Researcher: The target is a bacterial sterol carrier family protein: MNEVIKTAIHALEEKLPNGFDGSVKFEIENEGSVIVNETGCSESSDEADCTLTADKETFQDIMSGDLNSTAAFMQGKLKVDGDMGMAMRLASILA

The starting antibody Fv is: VH: QVQLQESGPGLVKPSETLSLTCAVSGYSISSGIAGGWIRQPPGKGLEWIGSILFNGYTNYNPSLKSRVTISVDTSKNQFSLKLSSVTAADTAVYYCAGHFVESGGPINWGQGTLVTVSS VL: QSVLTQPPSVSAAPGQKVTISCSGSSSNIGAGLVSWYQQLPGTAPKLLIYDDSNRPSGIPDRFSGSKSGTSATLGITGLQTGDEADYYCGTLLLLFIQVFGGGTKLEIK

In silico complex, binder last:
Amino acid sequence: MNEVIKTAIHALEEKLPNGFDGSVKFEIENEGSVIVNETGCSESSDEADCTLTADKETFQDIMSGDLNSTAAFMQGKLKVDGDMGMAMRLASILA
Amino acid sequence: QVQLQESGPGLVKPSETLSLTCAVSGYSISSGIAGGWIRQPPGKGLEWIGSILFNGYTNYNPSLKSRVTISVDTSKNQFSLKLSSVTAADTAVYYCAGHFVESGGPINWGQGTLVTVSS
Amino acid sequence: QSVLTQPPSVSAAPGQKVTISCSGSSSNIGAGLVSWYQQLPGTAPKLLIYDDSNRPSGIPDRFSGSKSGTSATLGITGLQTGDEADYYCGTLLLLFIQVFGGGTKLEIK
């Protein structure tokens, strides 16, 4: 597991200490994928109900609070696929 | 420069379907982010009806969701609104809005079109 | 009934300044991008502020926007009689969802 993925998992675990009601995959371009669900957060390339895709810098900026996830979406830096209600709930938590 | 223009019948009978089209010029919607519909009843505020990502995903105002369909036609560079089972309460100015790949830029709005629901 | 709360009206004299508030929640103002619109009688809404504090080209700097937590504020200085209008806050959310305030009537007296 590379350091970007480890860091992503730790950041997501802090934001979602009790997991997430649903399944969301974070595809970090050129780094790998992380899935959050009711059991927690892990590195995984499995299918999820919602997929969020961004490069490493965008993901890091969202998780640090330096970039609003709605702004990233409007700039085309964040792609959303699958269950949109899960994306909306997650965006509110990460704000 | 991107421009949006609403079109459709200005008068719709109760119980029928209101149907509007937003024509986009100056940009290909297949390269864009999203479109949406907003309405304003006479003398009242703005109400979001729904949105469509130009990959086809839709989101609707929960209060209208059972009656709303928004779709995109990339070959015509248009997106559309259908609102079924209309009543006099659906009389409003209808606006389309959209966002087309401009980093951090403002949303583009159409000029609006009045739709009256009357027998 | 509006998701975002605005005062129904405000008033001030020409040359003075005014603020218009917009109250929401973590799921709208907190998570989204705030816009402000001016609507002159009989016209479509005109964008004054987007992305919380940015002015589009052609909007003078006497219009300003700010956001703190779950609240947003439109500031207008150097009030002119032509500023008499309805003002709406709105929040753009992920997936191009939009939420609006009920509007504030600005009277110049």

Modeller: All structures and binding changes here are computed predictions, not observations.

Researcher: I number each chain sequentially, marking the binder's heavy and light chains H: and L: and leaving target residues unprefixed. The first round is L:L95F, in CDR-L3, where leucine rests against the target's Phe73, Val80, Met84 and Met88. How would you describe its impact on binding?

Modeller: Negligible, the predictions say, so the starting design remains the running best. Phenylalanine keeps Val80 and Met84 and reaches Asp81, but gives up Phe73 and Met88. L:Ile97 shifts from Met88 to Met84, and L:Ala31 meets Ser92. The gains and losses probably cancel.

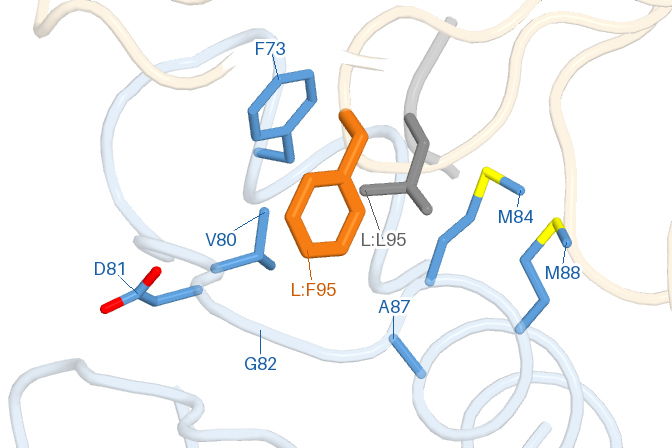
L:L95F, with the old side chain gray, the new one orange, and target residues including Phe73, Val80, Met84 and Met88 blue. These views use one predicted model apiece and draw its polar contacts as dashes; the description keeps to bonds found in a majority of the models.

Researcher: In CDR-H3, H:His99 lies against Met74 and hydrogen-bonds to its backbone. Does H:H99L lose or gain affinity relative to the running best?

Modeller: It loses predicted affinity. Leucine still touches Met74, but its hydrocarbon side chain cannot make the hydrogen bond, which likely accounts for the loss.

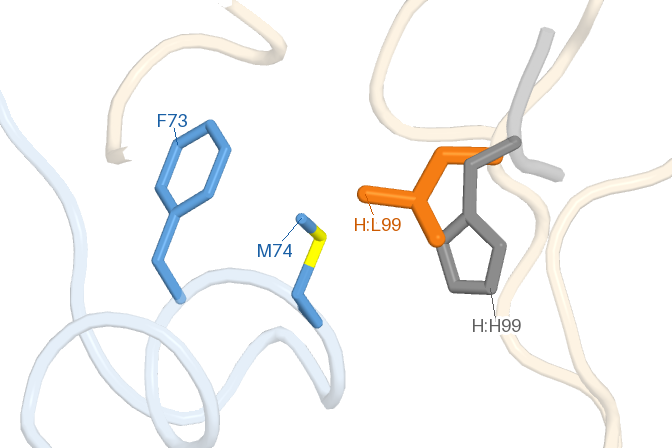
H:H99L beside the target's Phe73 and Met74.

Researcher: L:Phe96, in CDR-L3, also touches Met74. Does L:F96Y leave affinity intact?

Modeller: Yes, predicted affinity is about the same, and the change is not kept. Tyrosine holds the Met74 contact, and H:Ile33 now touches that methionine too. The ring seems to do the work, with the hydroxyl adding little.

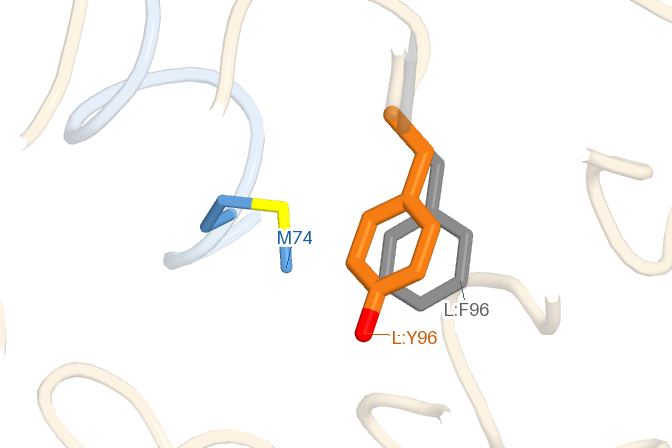
L:F96Y beside the target's Met74.

Researcher: H:Tyr57, in CDR-H2, sits against Asp81 and Met84, and hydrogen-bonds to Asp81 and the Gly82 backbone. What is the impact of H:Y57W?

Modeller: Negative, according to the predictions. Tryptophan still covers Asp81 and Met84, and L:Ala31 picks up Ser92, but the hydrogen bonds to Asp81 and Gly82 disappear. A larger ring apparently cannot replace the tyrosine hydroxyl at this polar spot.

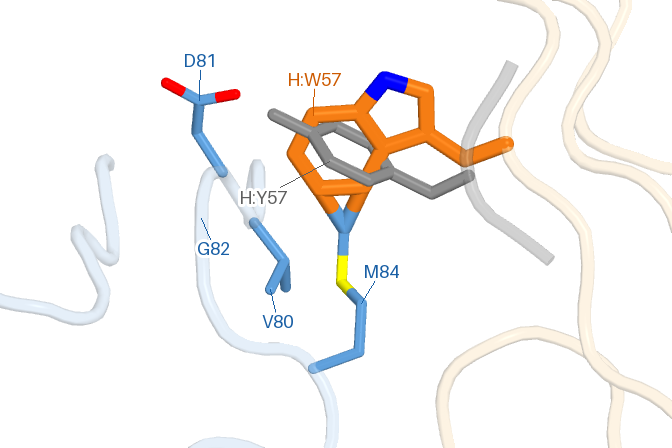
H:Y57W with the target's Val80, Asp81, Gly82 and Met84.

Researcher: In CDR-L1, the backbone of L:Gly32 hydrogen-bonds to Asn68. Does L:G32A lose or gain affinity?

Modeller: It is predicted to lose affinity. The bond to Asn68 survives, so the local contacts don't explain this. The loop may need a backbone shape that glycine adopts more easily.

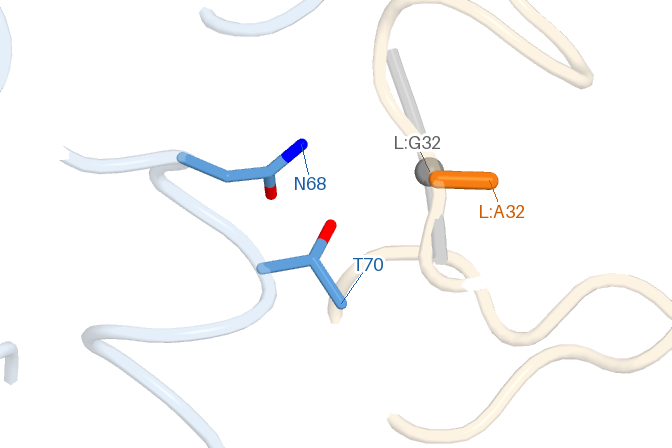
L:G32A near the target's Asn68 and Thr70.

Researcher: Its neighbor L:Ala31 makes backbone hydrogen bonds to Asn68 and Thr70. Does affinity hold up with L:A31K?

Modeller: No, computed affinity drops. The bond to Asn68 stays, but the one to Thr70 goes, and L:Leu33 comes away from Asn68. Accommodating a long, charged side chain may nudge the loop out of place.

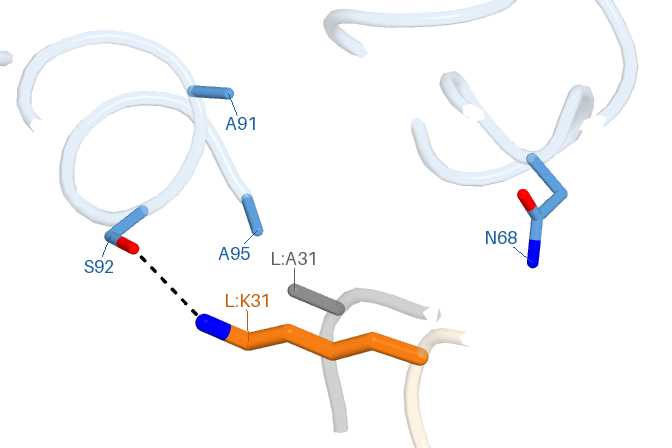
L:A31K with the target's Asn68, Ala91, Ser92 and Ala95.

Researcher: H:Leu53, in CDR-H2, leans on Phe73. How does H:L53Y affect binding?

Modeller: The expected effect is negative. Tyrosine also touches Phe73, so the contacts offer no clear cause. Its bulkier, more polar side chain may suit this hydrophobic patch less well.

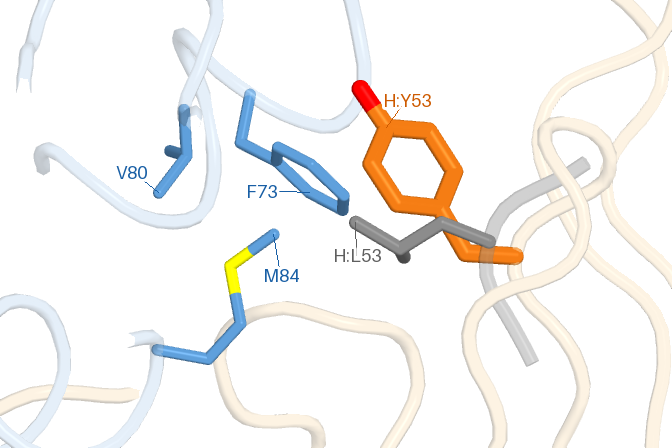
H:L53Y with the target's Phe73, Val80 and Met84.

Researcher: Back to L:Ala31 and its backbone bonds to Asn68 and Thr70. Is L:A31G a gain or a loss?

Modeller: A predicted loss, although those bonds remain. Removing the methyl group may make the loop too flexible. Together with lysine, this suggests the position wants a side chain, but a small one.

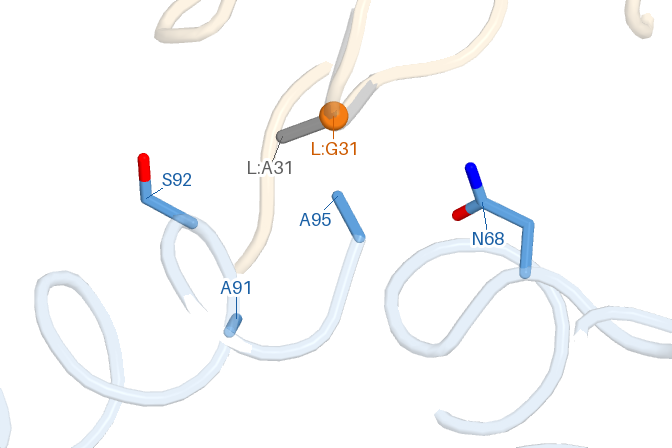
L:A31G with the target's Asn68, Ala91, Ser92 and Ala95.

Researcher: L:Ser27, in CDR-L1, only grazes Ser92. Does L:S27T leave affinity intact?

Modeller: Yes, modelled affinity is essentially unchanged, and serine stays. Threonine's contact with Ser92 is just as faint, so the position is probably too peripheral for an extra methyl to matter.

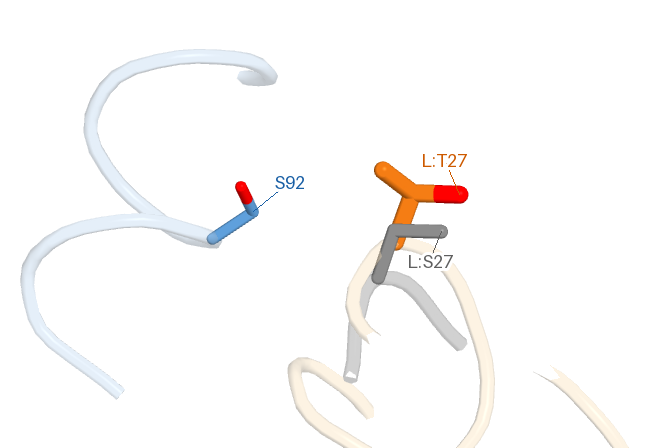
L:S27T near the target's Ser92.

Researcher: H:Ser103, in CDR-H3, just brushes Gln75. How would you describe the impact of H:S103N?

Modeller: Negligible, by the predictions. Asparagine also only skims Gln75, and its amide seems to find no firm partner. The starting design is still the running best.

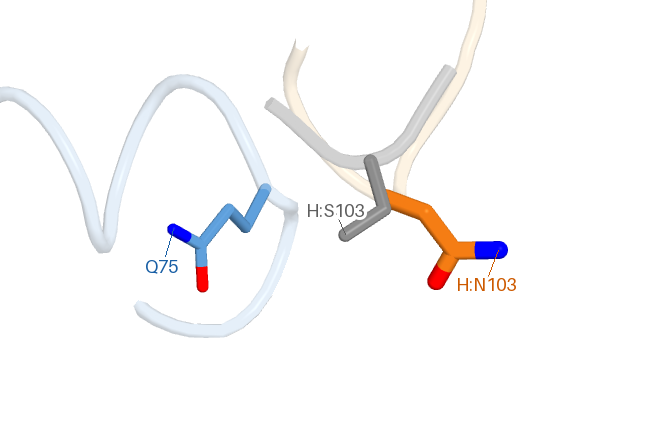
H:S103N near the target's Gln75.

Researcher: L:Gln98, in CDR-L3, has no lasting contact with the target. Does L:Q98L lose or gain affinity?

Modeller: It gains predicted affinity and becomes the running best. Leucine doesn't engage the target either, so contacts don't explain the gain, though it might help settle the loop. L:Leu94 loses its contact with Ala91, but that also happens in neutral and unfavorable rounds, so it says little.

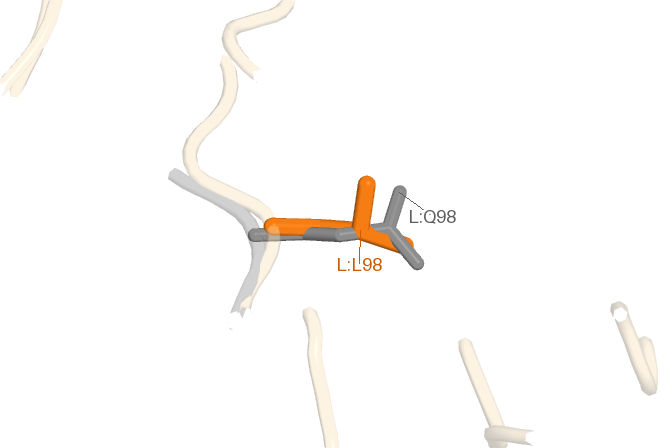
L:Q98L, with no target residue close enough to be drawn.

Researcher: With that carried forward, the next round is H:T58Y, in CDR-H2, where threonine makes no consistent target contact. Is affinity unchanged?

Modeller: No, predicted affinity actually increases, and this change joins L:Q98L in the running best. Tyrosine has no stable hold on the target either. Any effect is presumably indirect, perhaps through support of the loop carrying H:Tyr57.

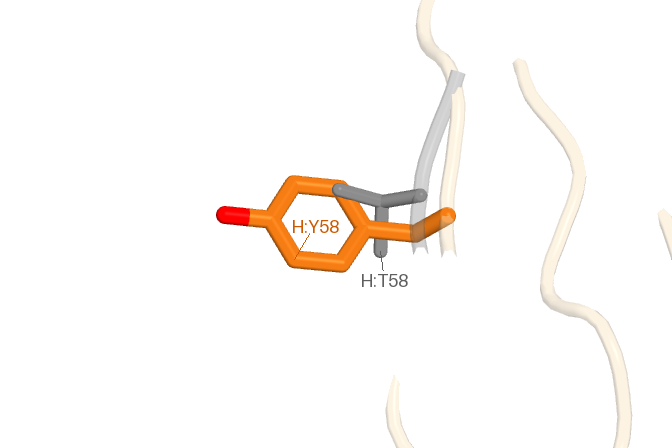
H:T58Y, with no target residue near enough to show.

Researcher: L:Leu92, in CDR-L3, presses against Met74. What impact does L:L92E have?

Modeller: A strongly negative one in the predictions, so leucine stays. No reliable bound arrangement emerges, which leaves no new contacts to describe. A likely cause is the cost of stripping water from a charged carboxylate to place it against methionine.

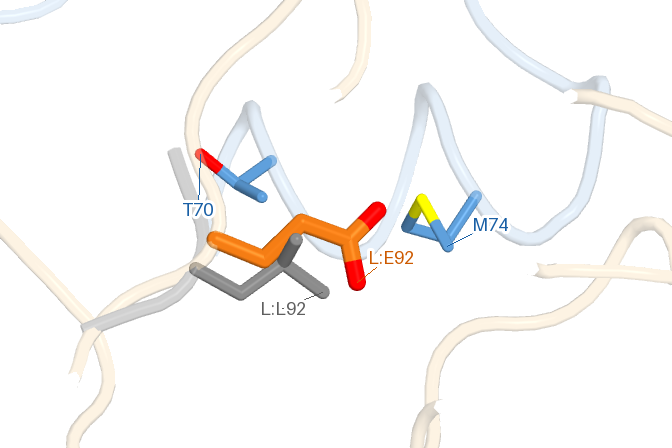
L:L92E laid onto the earlier design's pose, beside the target's Thr70 and Met74.

Researcher: In the same loop, L:Leu94 nestles against Phe73, Ala87 and Met88, and its backbone hydrogen-bonds to Thr70. Does L:L94Y lose or gain affinity relative to the running best?

Modeller: It loses a great deal of predicted affinity. Yet tyrosine keeps those contacts and adds Leu78 and Ala91, while H:Ile33 gains Met74. The ring may crowd this hydrophobic pocket or bury its hydroxyl without a partner. Touching more of the target need not mean fitting it better.

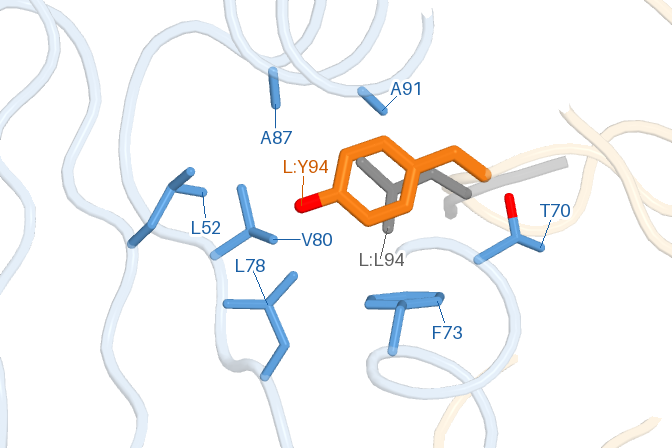
L:L94Y among target residues including Thr70, Phe73, Leu78, Ala87 and Ala91.

Researcher: L:Leu95 still lies against Phe73, Val80, Met84 and Met88. Does L:L95P leave affinity where it is?

Modeller: No, predicted affinity rises sharply, making this the running best. Proline keeps Phe73, Val80 and Met84 but releases Met88. H:Leu53 gains Val80 and Met84, and H:Asn55 forms a hydrogen bond to the Val80 backbone. In exchange, L:Leu94 leaves Met88, and the backbone bonds from L:Ala31 to Thr70 and from L:Gly32 to Asn68 are lost.

Phenylalanine is neutral here, so extra bulk seems not to help. Compact proline may instead stiffen CDR-L3 and let the heavy chain settle closer to the target.

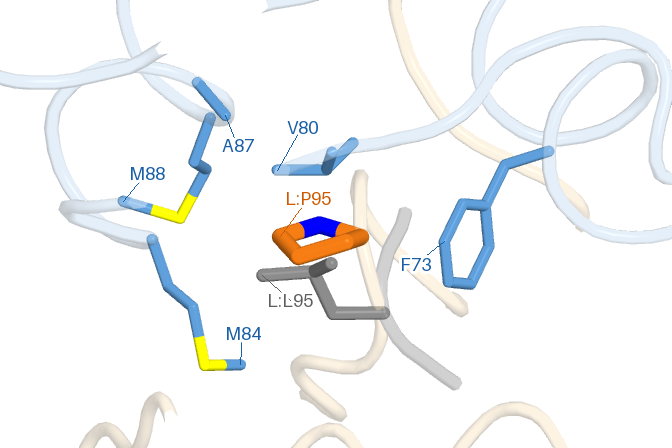
L:L95P with the target's Phe73, Val80, Met84, Ala87 and Met88.

Researcher: In that design, L:Ala31 touches Ser92 and keeps its backbone bond to Asn68. How would you describe the impact of L:A31L?

Modeller: Strongly negative, as computed, so alanine stays. Leucine retains those contacts and reaches Ala91, but L:Leu94 loses Val80, Ala87 and Ala91. The larger side chain may lever L:Leu94 partly out of its pocket. That fits lysine and glycine in suggesting that alanine is about the size this position accepts.

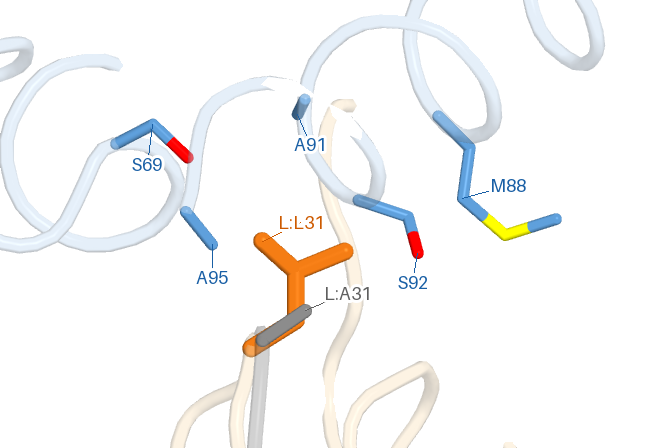
L:A31L near target residues including Met88, Ala91 and Ser92.

Researcher: Which design is best overall?

Modeller: The one combining L:Q98L, H:T58Y and L:L95P. It is predicted to bind far better than the start, and its interface is modelled with confidence. Its sequence is: VH: QVQLQESGPGLVKPSETLSLTCAVSGYSISSGIAGGWIRQPPGKGLEWIGSILFNGYYNYNPSLKSRVTISVDTSKNQFSLKLSSVTAADTAVYYCAGHFVESGGPINWGQGTLVTVSS VL: QSVLTQPPSVSAAPGQKVTISCSGSSSNIGAGLVSWYQQLPGTAPKLLIYDDSNRPSGIPDRFSGSKSGTSATLGITGLQTGDEADYYCGTLLLPFILVFGGGTKLEIK

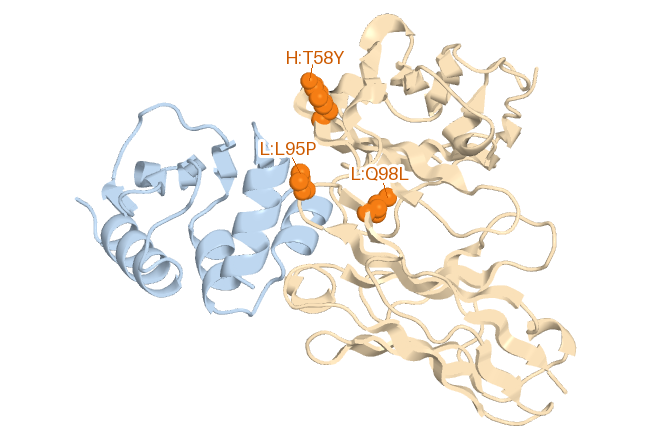
The final complex, with the target pale blue, the binder pale orange, and the side chains changed by L:Q98L, H:T58Y and L:L95P as orange spheres.

Researcher: What does this target want from a binder?

Modeller: The predictions favor a closely fitted hydrophobic center. L:Leu94 fills the pocket lined by Phe73, Leu78, Val80, Ala87 and Ala91, with compact, rigid L:Pro95 beside it and aliphatic H:Leu53 on Val80 and Met84. Around Met74, they favor nonpolar L:Leu92, an aromatic ring at L:96, and H:His99, which can hydrogen-bond to the target's backbone.

Near Asp81 they prefer tyrosine to tryptophan at H:57, although in the final design the hydrogen bond to Asp81 comes from H:Asn55. Near Asn68 they favor small residues, specifically L:Ala31 and L:Gly32. Away from direct contact, L:Leu98 and H:Tyr58 each help for reasons that remain uncertain, while conservative changes at the rim, at L:27 and H:103, do little.

The predictions argue most against a negative charge at L:92, tyrosine in the L:94 pocket and bulk at L:31. They also disfavor trading a hydrogen-bonding side chain for one that only covers the same surface.